# Nanobody substitutions against a SWIM-type domain-containing protein

The target is a SWIM-type domain-containing protein from a Thermoprotei archaeon.

Target sequence: MQLKKEWAEELERKYGVRYRRAYRAVMKKRVVKVVVRGGKGAIWLVYSPKRKRVHLVIPGEACSCEDFYVNSLLRGNIDSCYHMIAQEIAEATEFYEELVVDKEELAEFLSDLYRKLIYAR

Starting nanobody, numbered sequentially: QVQLQESGGGLVAAGGSLRLSCAASGNIFSKKSMGWYRQAPGKERELVASISSDGRTNYADSVKGRFTISRDNAKNTVYLAMASLKPEDTAVYYCAALYGELKTISGFPDIFASYWGQGTQVTVSS

In silico complex, binder last:
């Protein structure tokens, strides 16, 4: 994966250490784009380093991780966690895993995903 | 209701070959993508090969050129032909039914599997 030099420098100035964590997550293929065959839009997921947890990212808006929850909801800070930065980099570079889910499987897939988000598995 | 049962594992010398089979019982999964995962001791489970319902295959880099995934929809069976086996291929191998088509393989997103077999041990001696 290669980023344009100017953009990488901008991201590092903006995000600091979180940029380096995000870059590593993208390089390790921890960002997953989930699309429905023939549908529009995507679900974005980012695995933890050991892949024991998965986090849902809403691009530019939110992440289901504890860091975002603490900074945004409890402290009133609206700031990107490294998962959100990783999703931004992955989408822009097209360097992610992709799953194409058939419509018939979507409900079961979402049910399993919900359990993983809630029960930390 | 679907059950997946692996068979064909065992002990083999380095350089040898094995063929794993995965039989599905119950409903036919002619529309399902299928995959073979493996888990070595102390390591995370990783996807090594997948095959879409229309026969498109993908392989992890570590097995490309040595492993071949195939399916026989008449028998509701998926196969993994393993050749030029190495000690690092030693693992429990799992058959899985997938929620959809994986466009890339990086070896491990188990969130994509809807059904799992019980596993079959492959041991490659040096």
């Amino acid at each position: 994966m290669q980023l344009k030099k100017e953009w990488a420098e901008e991201l590092e100035r903006k995000y600091g250490v979180r940029y380096r964590r995000a870059y590593r997550a993208v390089m390790k293929k921890r960002v997953v784009k989930v699309v429905v065959r023939g549908g529009k839009g995507a679900i974005w997921l980012v695995y933890s380093p050991k892949r024991k947890r998965v986090h849902l990212v809403i691009p530019g808006e939110a992440c289901s991780c504890e860091d975002f929850y603490v900074n945004s909801l409890l402290r009133g800070n609206i700031d990107s966690c490294y998962h959100m930065i990783a999703q931004e980099i992955a989408e822009a570079t097209e360097f992610y895993e992709e799953l194409v889910v058939d419509k018939e499987e979507l409900a079961e897939f979402l049910s399993d995903l919900y359990r993983k988000l809630i029960y930390a598995r | 209701q679907v059950q997946l049962q692996e068979s064909g594992g065992g002990l083999v010398a380095a350089g040898g070959s094995l063929r794993l089979s995965c039989a599905a019982s119950g409903n036919i999964f002619s529309k399902k993508s299928m995959g073979w995962y493996r888990q070595a001791p102390g390591k995370e489970r990783e996807l090594v090969a997948s095959i879409s319902s229309d026969g498109r295959t993908n392989y992890a880099d570590s097995v490309k050129g040595r492993f071949t995934i195939s399916r026989d929809n008449a028998k509701n069976t998926v196969y993994l032909a393993m050749a030029s086996l190495k000690p690092e291929d030693t693992a429990v191998y799992y058959c899985a039914a997938l929620y959809g088509e994986l466009k890339t393989i990086s070896g491990f997103p188990d969130i994509f599997a809807s059904y799992w077999g019980q596993g079959t041990q492959v041991t490659v001696s040096s």

All structures and outcomes here are computed rather than measured, so read every binding effect as a prediction.

## Step 1: L102N+S114T

Does L102N+S114T show enhanced predicted affinity over the starting design?

No, diminished. In the binder's CDR3 loop, Leu102 rests against target Leu99, which the polar Asn102 only grazes. Binder position 114 skims target Glu108 either way, so lost hydrophobic packing is the likelier cause.

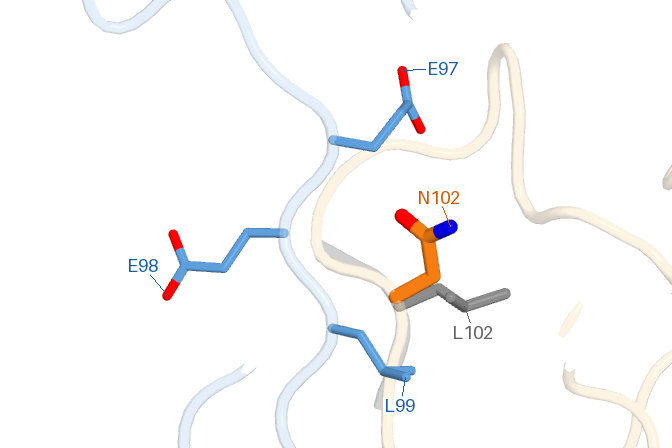
L102N, with the old side chain gray, the new one orange and target Glu97, Glu98 and Leu99 blue. Throughout, dashed lines are the polar contacts of just the one model drawn; only those that persist from model to model count as bonds in the text.

## Step 2: Y99F+G100Y

Hypothetically, would Y99F+G100Y make binding worse or better?

Worse, by prediction. Binder Tyr99 lies against target Glu108 and Phe109 and hydrogen-bonds to Asp112, while binder Gly100 brushes the target's Leu99–Val101 strand. Neither replacement can be placed reliably, so contacts cannot explain the result.

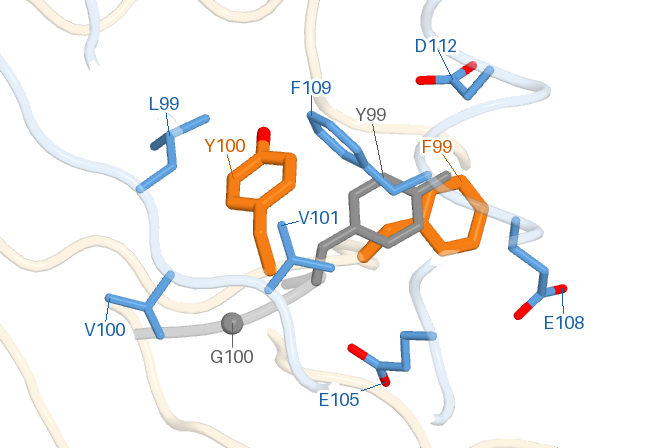
Y99F+G100Y with target Leu99, Val101, Phe109 and Asp112.

## Step 3: K32L+S114K

Claim: K32L+S114K binds better than the starting design. Agree or disagree?

Disagree; it is predicted to be about equal. Leucine removes the salt bridge from CDR1 Lys32 to target Glu105, while binder Lys114 gains bridges to target Glu105 and Glu108. Loss and gain may cancel. The starting design stays.

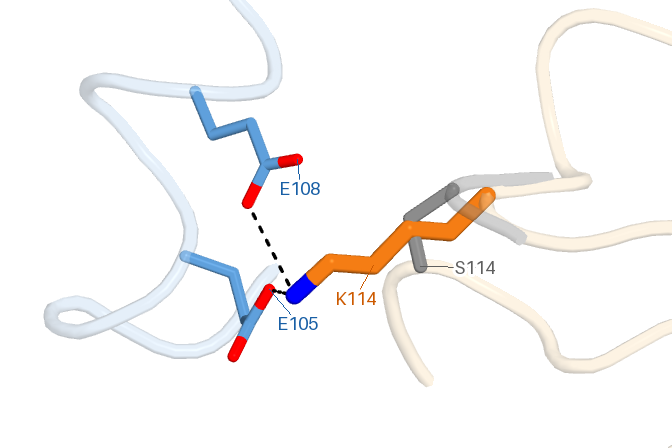
S114K with target Glu105 and Glu108.

## Step 4: K103R+F108P+P109H

Does K103R+F108P+P109H show enhanced predicted affinity over the starting design?

Yes, enhanced, and it becomes the best design so far. Binder Pro109 touches target Tyr47; histidine also reaches Val32, Arg51 and Glu97, hydrogen-bonding to Arg51 and the Lys29 backbone. A polar ring plausibly suits this partly charged patch.

Binder Arg103 keeps lysine's backbone pairing with target Glu98 and adds packing against Val100. Binder Pro108 meets target Arg51, as phenylalanine does. No single substitution can take the credit.

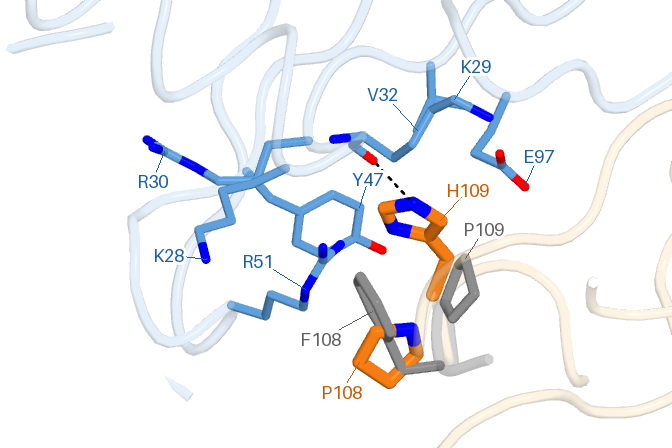
F108P+P109H with target Lys29, Val32, Tyr47, Arg51 and Glu97.

## Step 5: S106N+G107Y+P108F

Would S106N+G107Y+P108F make this binder worse or better?

Worse, in the model. Binder Ser106 touches target Lys29 and bonds to Glu97 through backbone and side chain; asparagine keeps only a side-chain bond. Binder Tyr107 settles against target Arg51, but position 108 loses that contact, perhaps because adjacent bulky rings fit poorly here.

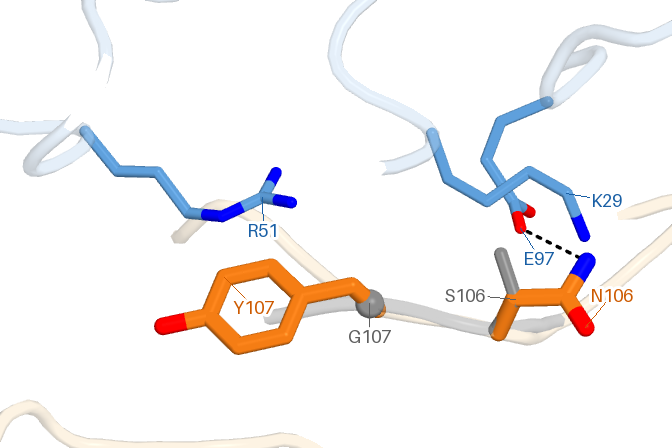
S106N+G107Y with target Lys29, Arg51 and Glu97.

## Step 6: L102F+R103I+P108R

Claim: L102F+R103I+P108R beats the best design so far. Agree or disagree?

Disagree; it is expected to bind worse. Binder Phe102 and Ile103 preserve the contacts with target Glu98–Val100. However, binder Arg108 brings positive charge beside target Arg51, and binder Thr104 loses its bonds to the target backbone. Either could contribute.

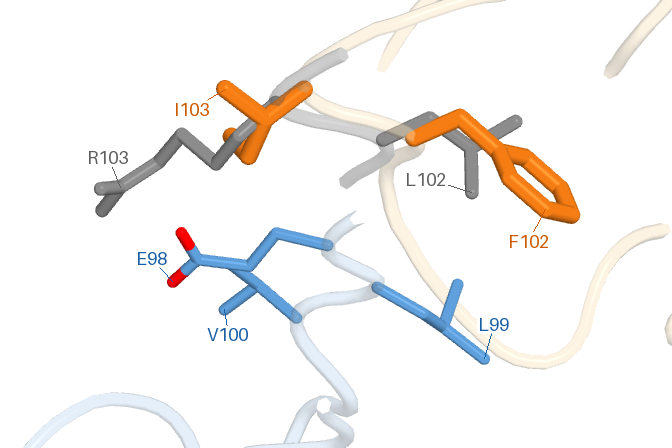
L102F+R103I with target Glu98, Leu99 and Val100.

## Step 7: Y99S+E101G

Does Y99S+E101G enhance predicted affinity over the best design so far?

No, it is greatly diminished. Binder Ser99 reaches target Phe109 and Asp112 but lacks tyrosine's packing against Glu108. Binder Gly101 keeps the backbone bond to target Val100 but forfeits glutamate's salt bridge to Arg37. The binder shifts, suggesting lost anchorage.

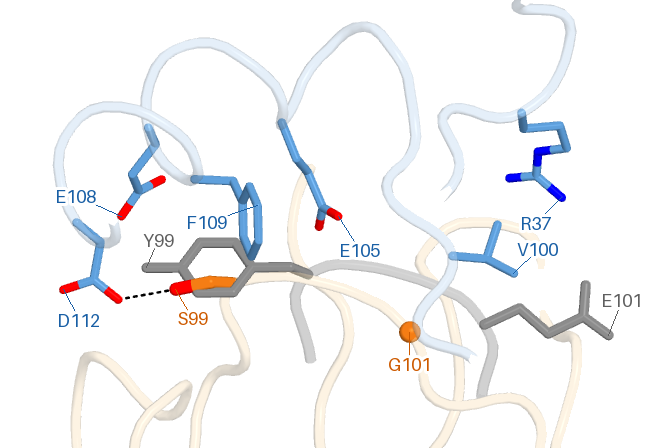
Y99S+E101G with target Arg37, Val100, Glu108, Phe109 and Asp112.

## Step 8: I28T+G107L

Hypothetically, would I28T+G107L make binding worse or better?

Better, by prediction, and both substitutions carry forward. Binder Gly107 hardly reaches the target, whereas leucine nestles against target Lys29, Tyr47 and Arg51, probably covering their nonpolar portions. CDR1 position 28 makes no lasting contact either way, but binder Ser33 gains a hydrogen bond to target Asp102, so an indirect contribution is possible.

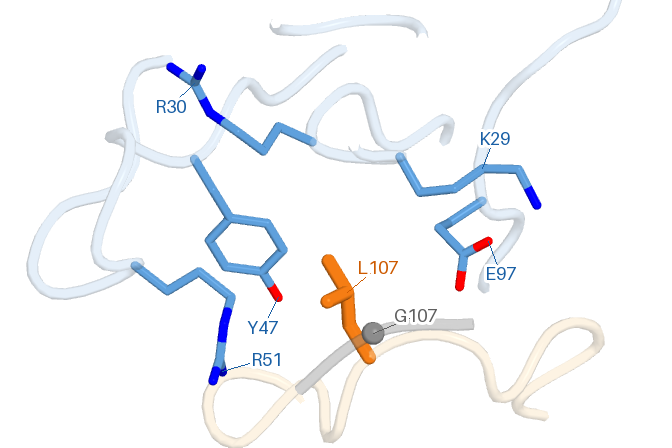
G107L with target Lys29, Tyr47 and Arg51.

## Step 9: M34F+Y99R+L107G

Claim: M34F+Y99R+L107G binds better than the best design so far. Agree or disagree?

Disagree; modelled binding is worse. Binder Arg99 forms salt bridges with target Glu105, Glu108 and Asp112, and CDR1 position 34 stays off the interface. Binder Gly107 gives up leucine's packing, which may outweigh the new charge pairing.

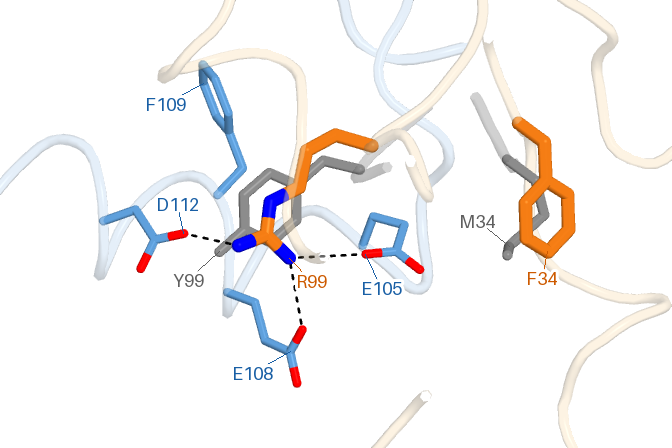
M34F+Y99R with target Glu105, Glu108, Phe109 and Asp112.

## Step 10: Y99R+L107G+F112N

Does Y99R+L107G+F112N show enhanced predicted affinity over the best design so far?

No, sharply diminished. Binder Arg99 and Gly107 behave as in step 9. Binder Phe112 spans target Leu99, Val100, Val101 and Phe109, while asparagine reaches only Leu99. The steeper drop suggests that a small polar residue serves this hydrophobic patch poorly.

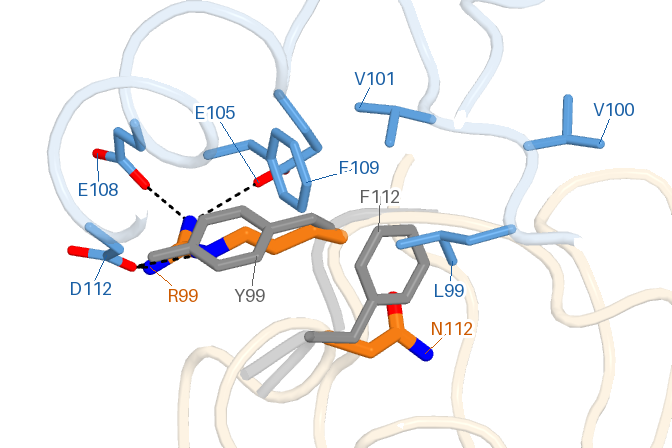
Y99R+F112N with target Leu99, Val101, Phe109 and Asp112.

## Step 11: R103D+F112V

Would R103D+F112V make this binder worse or better?

Far worse, as computed. Binder Arg103, though near target Arg37, forms a salt bridge with Glu98; aspartate loses it and puts negative charge beside target Glu97. Binder Val112 retains only target Leu99, and the nanobody moves. Repulsion and reduced packing may both matter.

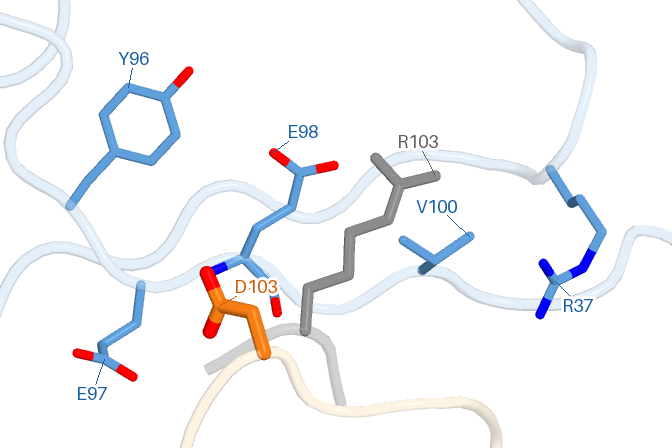
R103D with target Arg37, Glu97, Glu98 and Val100.

## Step 12: R56S+Y99R

Claim: R56S+Y99R improves on the best design so far. Agree or disagree?

Disagree; it is predicted to bind far worse. Replacing CDR2 Arg56 removes a like charge near target Arg37, and binder Arg99 forms salt bridges with target Glu105 and Asp112. Both look helpful, so these contacts do not explain the decline. Elsewhere, binder Ser33 loses its bond to target Asp102.

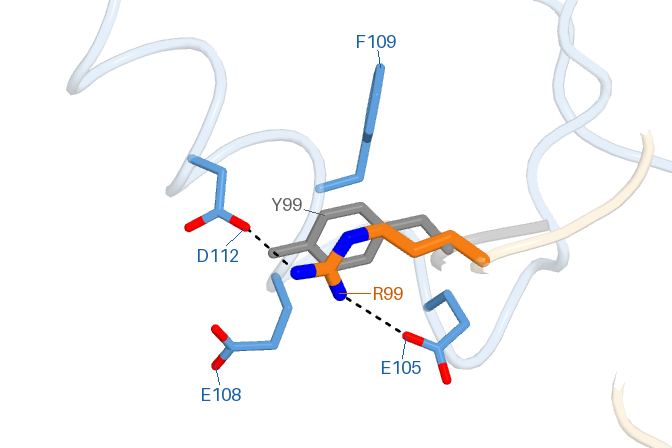
Y99R with target Glu105, Glu108, Phe109 and Asp112.

## Step 13: L107G+H109P+F112L

Does L107G+H109P+F112L enhance predicted affinity over the best design so far?

No, it falls steeply. Binder Gly107 trades leucine's packing for a backbone bond to target Glu97. Binder Pro109 cannot make histidine's hydrogen bonds to target Tyr47 and Glu97, and binder Leu112 touches only target Leu99. The losses probably accumulate.

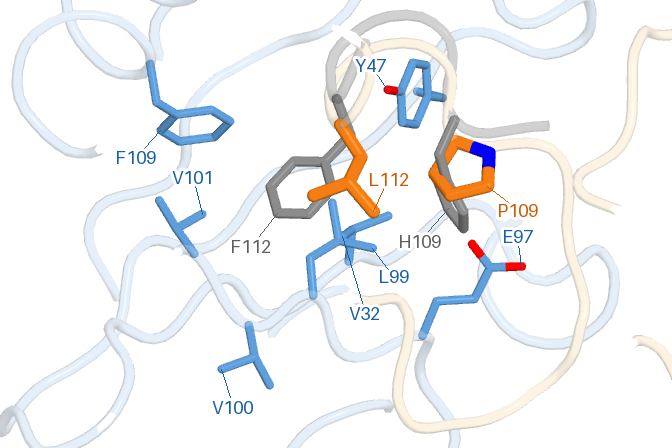
H109P+F112L with target Tyr47, Glu97, Leu99 and Phe109.

## Step 14: Y99P+S114H

Hypothetically, would Y99P+S114H make binding worse or better?

Much worse, in the model. Binder Pro99 keeps only target Phe109 and loses the backbone pairing with Asp102, possibly because proline constrains the chain and lacks an amide hydrogen. Binder His114 gains a hydrogen bond to target Glu108, yet the nanobody changes position.

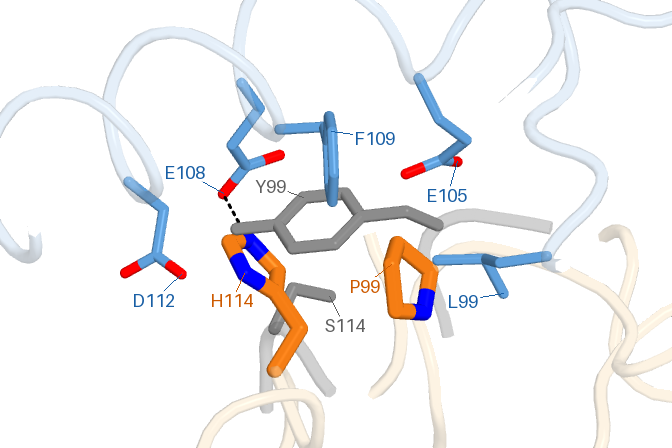
Y99P+S114H with target Glu108, Phe109 and Asp112.

## Step 15: R56L+Y99W+F112Y

Claim: R56L+Y99W+F112Y beats the best design so far. Agree or disagree?

Disagree; expected binding is far worse. Binder Trp99 still lies against the target helix but lacks tyrosine's bonds to target Asp102 and Asp112. Binder Tyr112 touches target Val32 and Leu99, leaving Val100, Val101 and Phe109, while binder Leu56 makes no stable contact. Aromatic character alone seems insufficient.

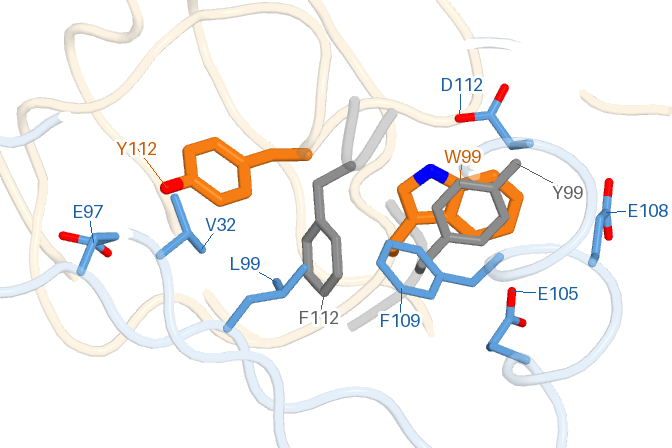
Y99W+F112Y with target Val32, Leu99, Phe109 and Asp112.

## Step 16: Y99F+F112V

Does Y99F+F112V show enhanced predicted affinity over the best design so far?

No, diminished. Binder Phe99 stays against the helix without hydrogen-bonding to target Asp102 or Asp112, and binder Val112 scarcely reaches target Leu99. The missing hydroxyl and the smaller hydrophobic side chain may share responsibility.

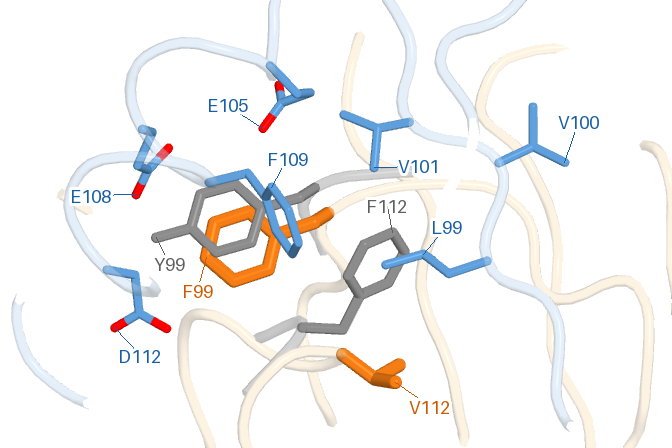
Y99F+F112V with target Leu99, Val101, Phe109 and Asp112.

## What this target wants from a binder

The best design overall comes from step 8 and carries I28T+K103R+G107L+F108P+P109H. It is predicted to bind far better than the start, with moderate confidence in the modelled interface.

Final sequence: QVQLQESGGGLVAAGGSLRLSCAASGNTFSKKSMGWYRQAPGKERELVASISSDGRTNYADSVKGRFTISRDNAKNTVYLAMASLKPEDTAVYYCAALYGELRTISLPHDIFASYWGQGTQVTVSS

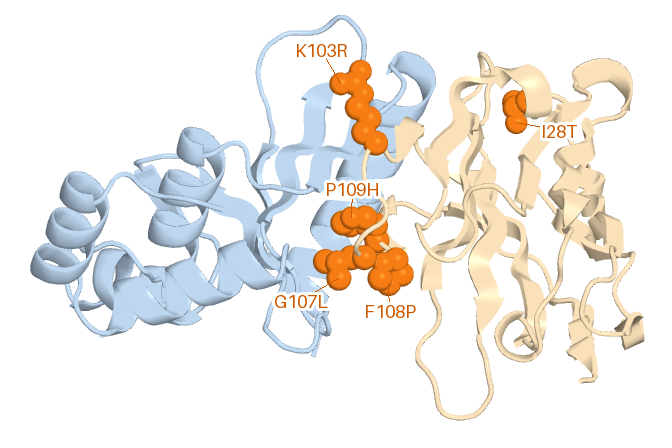
The final complex, with the target pale blue, the binder pale orange and side chains that differ from the start as orange spheres.

The predictions favor a CDR3 whose backbone pairs with target Glu98, Val100 and Asp102. Along that stretch, they favor binder Glu101 opposite target Arg37, hydrophobic Leu102 against target Leu99, and Arg103 beside target Glu98.

They also favor binder Tyr99, which combines packing and hydrogen bonding on the acidic helix, and Phe112 over the adjoining hydrophobic patch. Around target Tyr47 and Glu97, the preferred binder residues are small, polar Thr104 and Ser106, nonpolar Leu107 and hydrogen-bonding His109.

Because substitutions always come in groups, these individual preferences are inferences. The predictions argue against replacing binder Tyr99 or Phe112, even with other aromatics, shrinking Glu101 or Leu107 to glycine, and placing negative charge at 103 or positive charge at 108. Added salt bridges alone do not ensure better predicted binding.